# Varying a minibinder against bacterial HU

The target was the bacterial DNA-binding protein HU.

Target sequence: MNKADLAAVIADHLGLHKKQGEDIVDALQWAVTDALARQEEVTIAGFGTFSSRVRSARMGVNPRRPSERIRVPEVLVPKFKAGKALKDALKASHRAGGSSASASVEPVSSMSPPTALPGDSPSSI

Starting binder: SDFEEFLEEIKEMMKYVEKLVEKHPEYRDIFENIKRYYKKVKREVKEAKDPEEHAKEFALKAIALNAALIALIAMAKRNQ

Predicted structure:
Amino acid sequence: MNKADLAAVIADHLGLHKKQGEDIVDALQWAVTDALARQEEVTIAGFGTFSSRVRSARMGVNPRRPSERIRVPEVLVPKFKAGKALKDALKASHRAGGSSASASVEPVSSMSPPTALPGDSPSSI
Amino acid sequence: SDFEEFLEEIKEMMKYVEKLVEKHPEYRDIFENIKRYYKKVKREVKEAKDPEEHAKEFALKAIALNAALIALIAMAKRNQ
Repeated sequence: MNKADLAAVIADHLGLHKKQGEDIVDALQWAVTDALARQEEVTIAGFGTFSSRVRSARMGVNPRRPSERIRVPEVLVPKFKAGKALKDALKASHRAGGSSASASVEPVSSMSPPTALPGDSPSSI
Repeated sequence: SDFEEFLEEIKEMMKYVEKLVEKHPEYRDIFENIKRYYKKVKREVKEAKDPEEHAKEFALKAIALNAALIALIAMAKRNQ
């Protein structure tokens, strides 16, 4: 589902014209981006909270020459913490549907190894 | 129920947005559609014979209402 598909879903649900749905998605994207750039949070009740954190400068490896160190600059990184209603909706959907055929959830076994996981991952049953 | 609490929170946000839209008539059409959708969802929750059967559907609709109101606030404030 891309941005245009999302906008169409929103417009359909809210009884809006296609353009109005696009404006809503654009505004939401813009507002979250702008707030996080200012290190402010955006909470959509029940859905979750968008925030940002400063990742300190450090030394990393040159991907072309792994024995060579390079300076990785300080950056602002986005984070999302899911809300209760979203988590509960996902749990209810999984139980009610049994295993929905997850068409190809391919683990990305590329050269990009595991990203640092968010430390917020409650075990599910 | 949890949905009634959600709908009450959305109602409070709609009161704020209604005042905001008074200063931004270009967004009145979007707000009226959101308000109409809120009334539709509230009616569906009231008329549901088994609210638990529709729990996921109602939760997603309430989240969509909340997200749309936040987006509308952002659009209105951007034009200040």

Every structure and binding effect described here, however plausible, was computed rather than measured.

## Round 1: Tyr37→Phe

Tyr37, in the binder's second helix, rested against the target's His13 and Leu14. With phenylalanine there, predicted affinity held steady, and the starting sequence remained the working design. The new ring touched the same residues, suggesting that the hydroxyl added little.

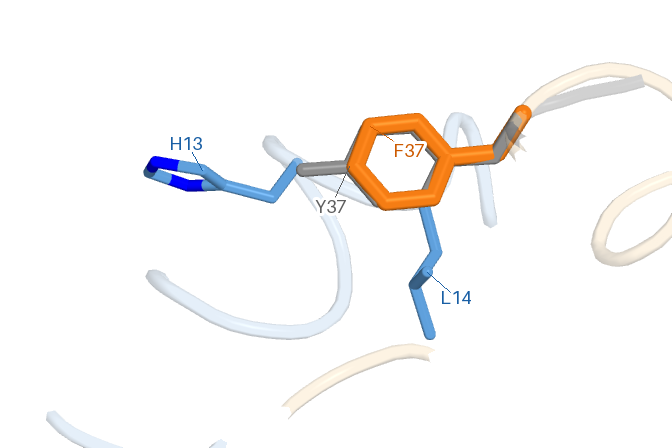
Tyr37→Phe beside target His13 and Leu14, with the old side chain gray, the new one orange and target residues blue. The close-ups each come from a single predicted structure, whose polar contacts are dashed; the discussion ignores those that don't recur across predictions.

## Round 2: Ile63→Phe

In the binder's third helix, Ile63 met the target's Gly46 and Phe47. Phenylalanine came out ahead in the prediction and joined the working design. It lay against target Ile44 and Phe47, and its broad ring probably covered these hydrophobic strand residues better.

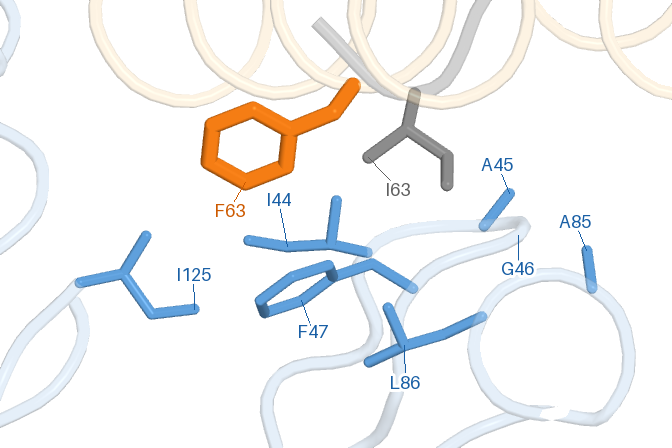
Ile63→Phe among target residues including Ile44, Gly46 and Phe47.

## Round 3: Asn33→Arg

The binder's Asn33, in helix 2, touched Leu16 in a target loop. Arginine left computed binding about level and was not kept. It retained that contact, reached target His17, and hydrogen-bonded to His17 and the Gly15 backbone. The pose also shifted, so losses around binder Phe6 may have offset the new bonds.

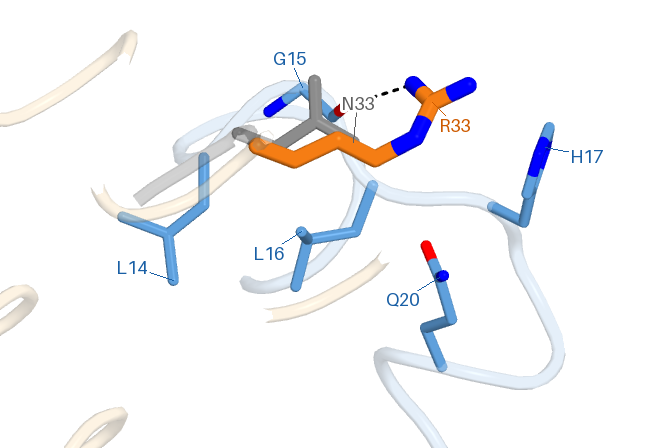
Asn33→Arg near target Gly15, Leu16 and His17.

## Round 4: Arg78→Ile

Near the end of the binder's third helix, Arg78 leaned on the target's Trp30. Predicted affinity fell with isoleucine, so arginine stayed. Isoleucine still touched Trp30, and the contacts did not explain the drop. Perhaps this position suited a flexible, charged side chain better.

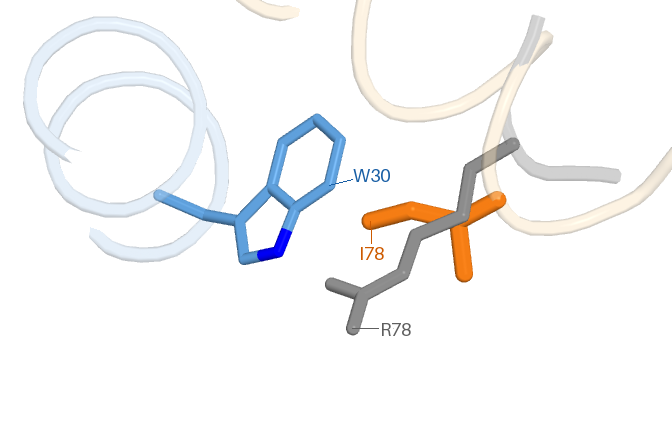
Arg78→Ile beside target Trp30.

## Round 5: Ile70→Leu

Ile70, in binder helix 3, contacted the target's Leu28 in the working design. Leucine was neither superior nor inferior by the score and was set aside. It met target Ile44 instead, apparently trading one hydrophobic contact for a comparable one.

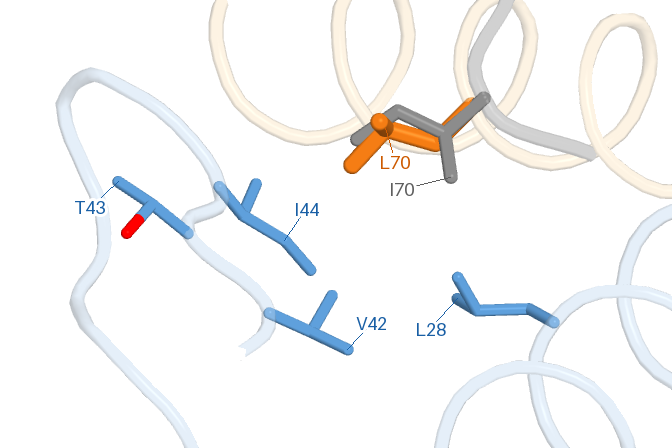
Ile70→Leu with target Leu28 and Ile44.

## Round 6: Ala64→Ile

Ala64, on the binder's third helix, only grazed the target's Leu14. With isoleucine, computed binding went up sharply, and the mutation was carried forward.

The larger side chain settled against target His13 and Leu14. Nearby, binder Ile34 gained contact with Leu14, and binder Asn33 hydrogen-bonded to that leucine's backbone. Isoleucine probably filled a hydrophobic gap and helped its neighbors seat against the target helix.

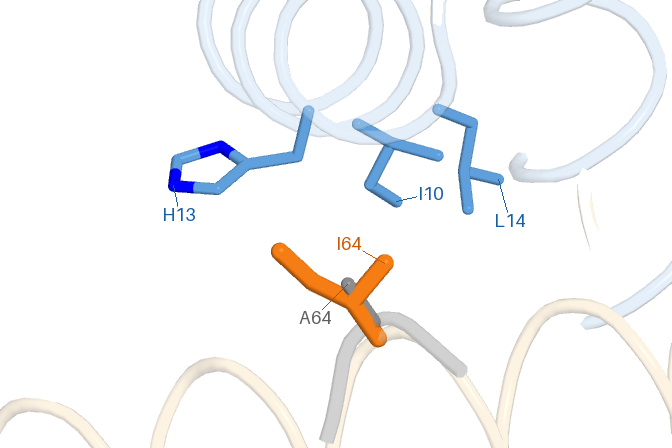
Ala64→Ile beside target Ile10, His13 and Leu14.

## Round 7: Ile64→Arg

The binder's new Ile64, lying against target His13 and Leu14, was next changed to arginine. The variant was far less likely to bind, by the model, and isoleucine was retained.

Arginine touched and hydrogen-bonded to His13 but lost Leu14, as did binder Asn33 and Ile34. A hydrogen bond was probably poor compensation for losing that packing and bringing a charge to a greasy patch.

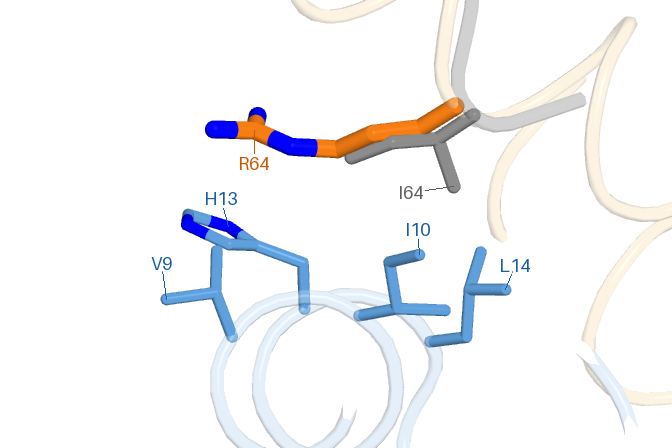
Ile64→Arg with target Val9, Ile10, His13 and Leu14.

## Round 8: Arg78→Lys

Back at the end of binder helix 3, lysine replaced the arginine resting on target Trp30. Predicted affinity hardly moved, and Arg78 stayed. Lysine made no consistent target contact yet avoided isoleucine's penalty, suggesting that charge or flexibility mattered more here than touching Trp30.

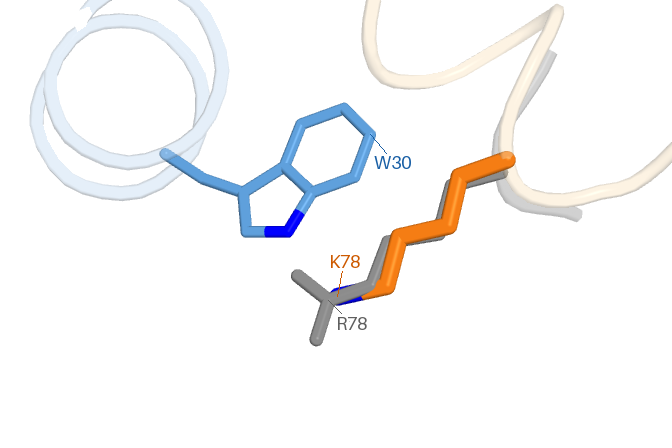
Arg78→Lys near target Trp30.

## Round 9: Ala71→Val

Ala71, in binder helix 3, sat against the target helix bearing Ile24, Ala27 and Leu28. Valine came out far behind in the prediction and was dropped.

It kept Ala27 and Leu28 but lost Ile24. Binder Asp29 and Ile30 also parted from target Gln20, and binder Ile70 from Leu28. The helices probably met too closely here to admit a branched side chain.

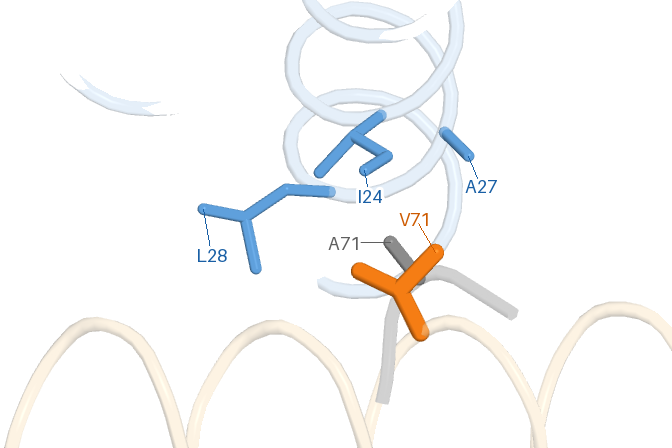
Ala71→Val facing target Ile24, Ala27 and Leu28.

## Round 10: Ala59→Leu

Earlier in the binder's third helix, Ala59 made only glancing contact with target Ala85 and Ala89. Predicted affinity rose with leucine, which entered the working design. It reached target Gly46, Ala85 and Leu86. Burying more nonpolar surface there likely outweighed binder Ala71's lost contacts with target Ala27 and Leu28.

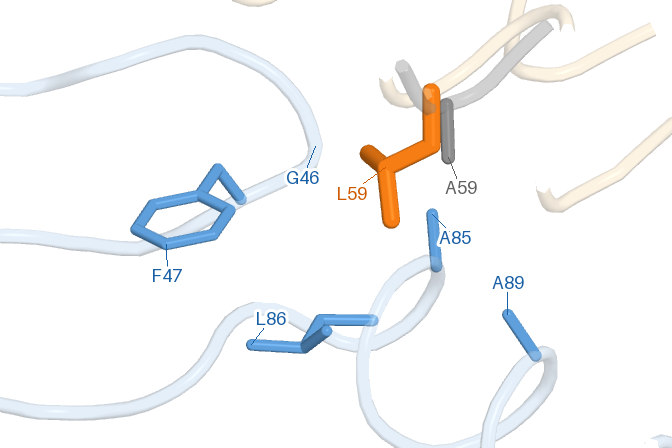
Ala59→Leu among target Gly46, Ala85, Leu86 and Ala89.

## Round 11: Asp29→Thr

Asp29, in binder helix 2, hydrogen-bonded to the target's Gln20. Threonine finished roughly even in the prediction and was not adopted. It had no lasting target partner, so the bond seemed dispensable, as polar contacts competing with water often are.

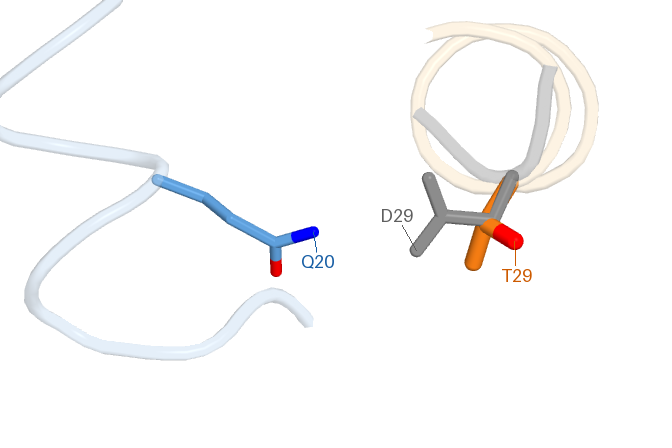
Asp29→Thr near target Gln20.

## Round 12: Leu60→Arg

The binder's Leu60, in helix 3, just brushed target His13. Computed binding was essentially unchanged with arginine, and leucine remained. Arginine's contact was equally faint, suggesting that a charge was easier to accommodate here than at position 64.

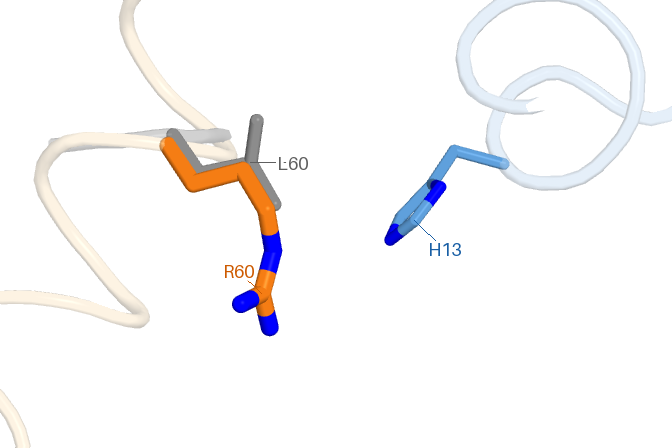
Leu60→Arg near target His13.

## Round 13: Ile34→Val

From the binder's second helix, Ile34 touched the target's Leu14. The valine variant was about as likely to bind, by the model, and the working design stood. Valine still reached Leu14, which may explain why the smaller side chain sufficed.

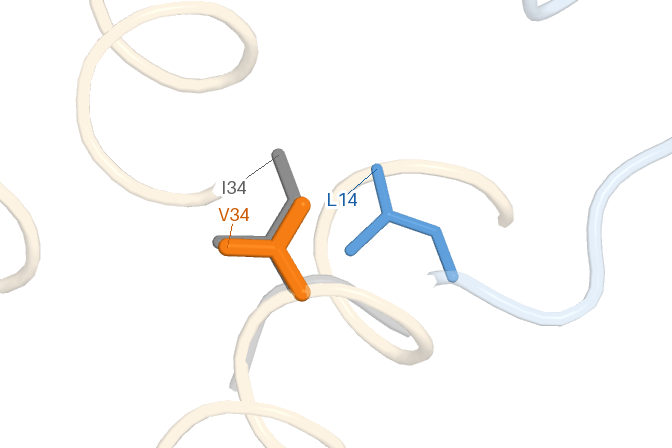
Ile34→Val beside target Leu14.

## Round 14: Ala74→Met

Ala74, late in binder helix 3, lay against target Trp30. Methionine made little difference to predicted affinity and was left out. It spread across target Ala27, Trp30 and Ala31, while binder Asp29 lost its bond to target Gln20. The cost of ordering a flexible side chain may have canceled the extra packing.

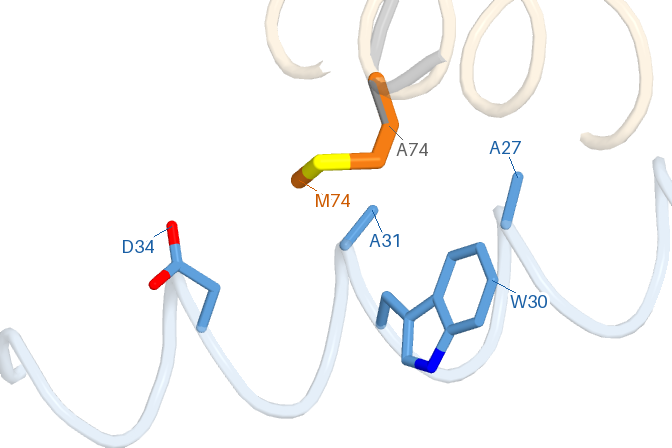
Ala74→Met with target Ala27, Trp30 and Ala31.

## Round 15: Glu26→Lys

Glu26, in binder helix 2, had no stable contact with the target. Reversing its charge left computed binding much the same, so glutamate stayed. Lysine found no partner either, and binder Asp29 and Ile30 lost touch with target Gln20 at no apparent cost.

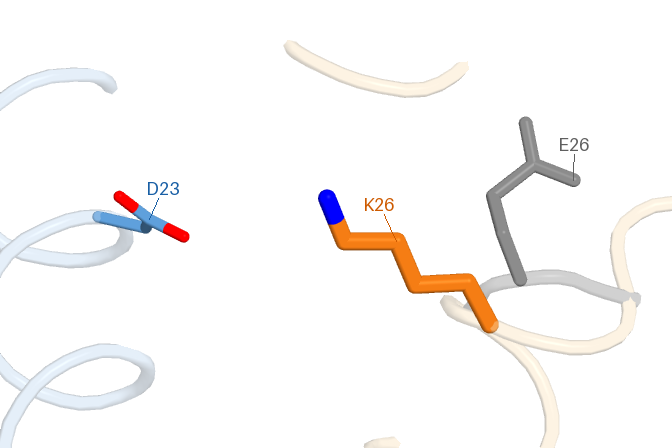
Glu26→Lys shown with target Asp23.

## Round 16: Ala68→Met

Ala68, in the binder's third helix, lightly touched target Leu14 and Ile24. Methionine was inferior by the score and was discarded.

It contacted target Ile10, Leu14, Leu16 and Ile24, but binder Ile30 lost target Leu16 and Gln20, and binder Asp29 lost its hydrogen bond. Since the Gln20 contacts had seemed expendable, crowding near Leu16 was the likelier cause.

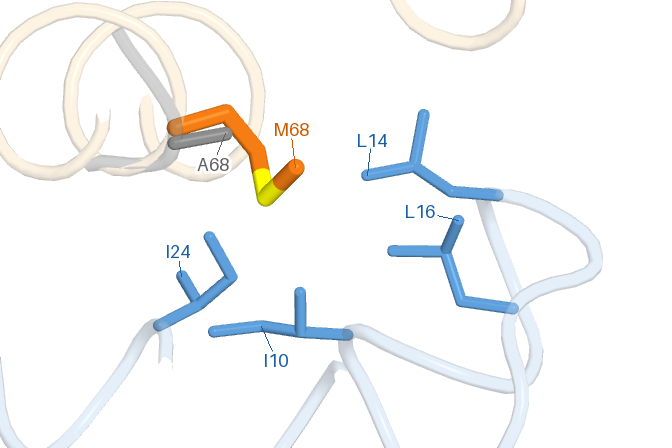
Ala68→Met among target Ile10, Leu14, Leu16 and Ile24.

## Round 17: Phe6→Asn

In the binder's first helix, Phe6 covered target Ala45, Gly46 and Ala85. Predicted affinity stayed about level with asparagine, which was not retained. It kept Ala45 and hydrogen-bonded to the Gly46 backbone. That bond and new contacts from binder Asp2 and Glu9 may have made up for the missing ring.

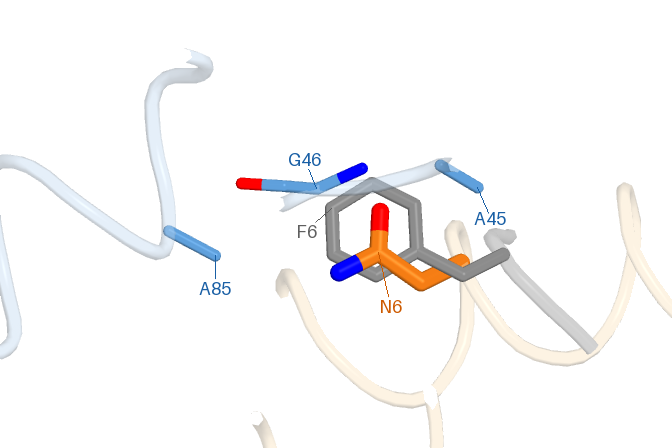
Phe6→Asn beside target Ala45, Gly46 and Ala85.

## Round 18: Asn66→Thr

Asn66, in binder helix 3, rested on the target's Ile44. Threonine roughly tied with it in the prediction, leaving the working design unchanged. The Ile44 contact persisted, so either small polar residue seemed adequate.

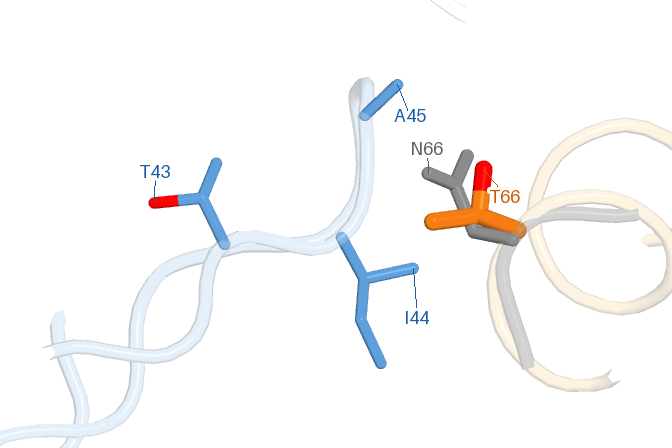
Asn66→Thr with target Thr43, Ile44 and Ala45.

## The resulting design

The best design overall combined Ala59→Leu, Ile63→Phe and Ala64→Ile. It came out far ahead of the start in the prediction, with a confidently modeled interface.

Final binder: SDFEEFLEEIKEMMKYVEKLVEKHPEYRDIFENIKRYYKKVKREVKEAKDPEEHAKEFLLKAFILNAALIALIAMAKRNQ

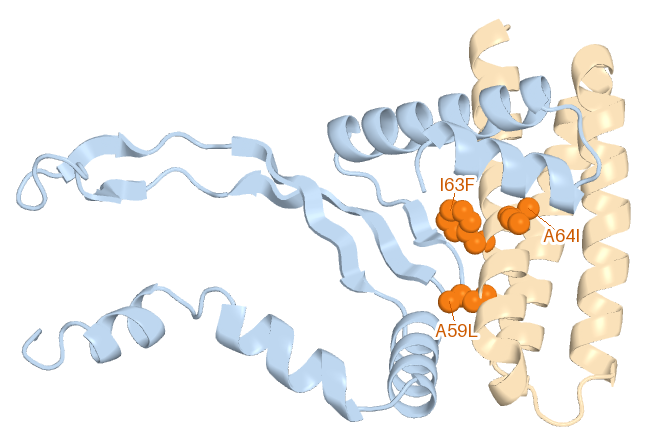
The final complex, with the target pale blue, the binder pale orange and the side chains of binder Leu59, Phe63 and Ile64 as orange spheres.

## What HU wants from a binder

The predictions favored well-fitted hydrophobic side chains along the binder's third helix. Isoleucine at 64, against target Ile10, His13 and Leu14, made the largest gain. An aromatic ring at 63 suited target Ile44 and Phe47, and leucine at 59 suited target Ala85 and Leu86. Binder helix 2 supported the Leu14 patch, with an aliphatic residue at 34 and an aromatic one at 37.

The model also favored keeping alanine at binder positions 68 and 71, and a long, positively charged residue at 78. New hydrogen bonds brought no clear predicted benefit on their own. The changes to avoid were isoleucine at 78, methionine's bulk at 68 and, above all, arginine at 64 or valine's branching at 71.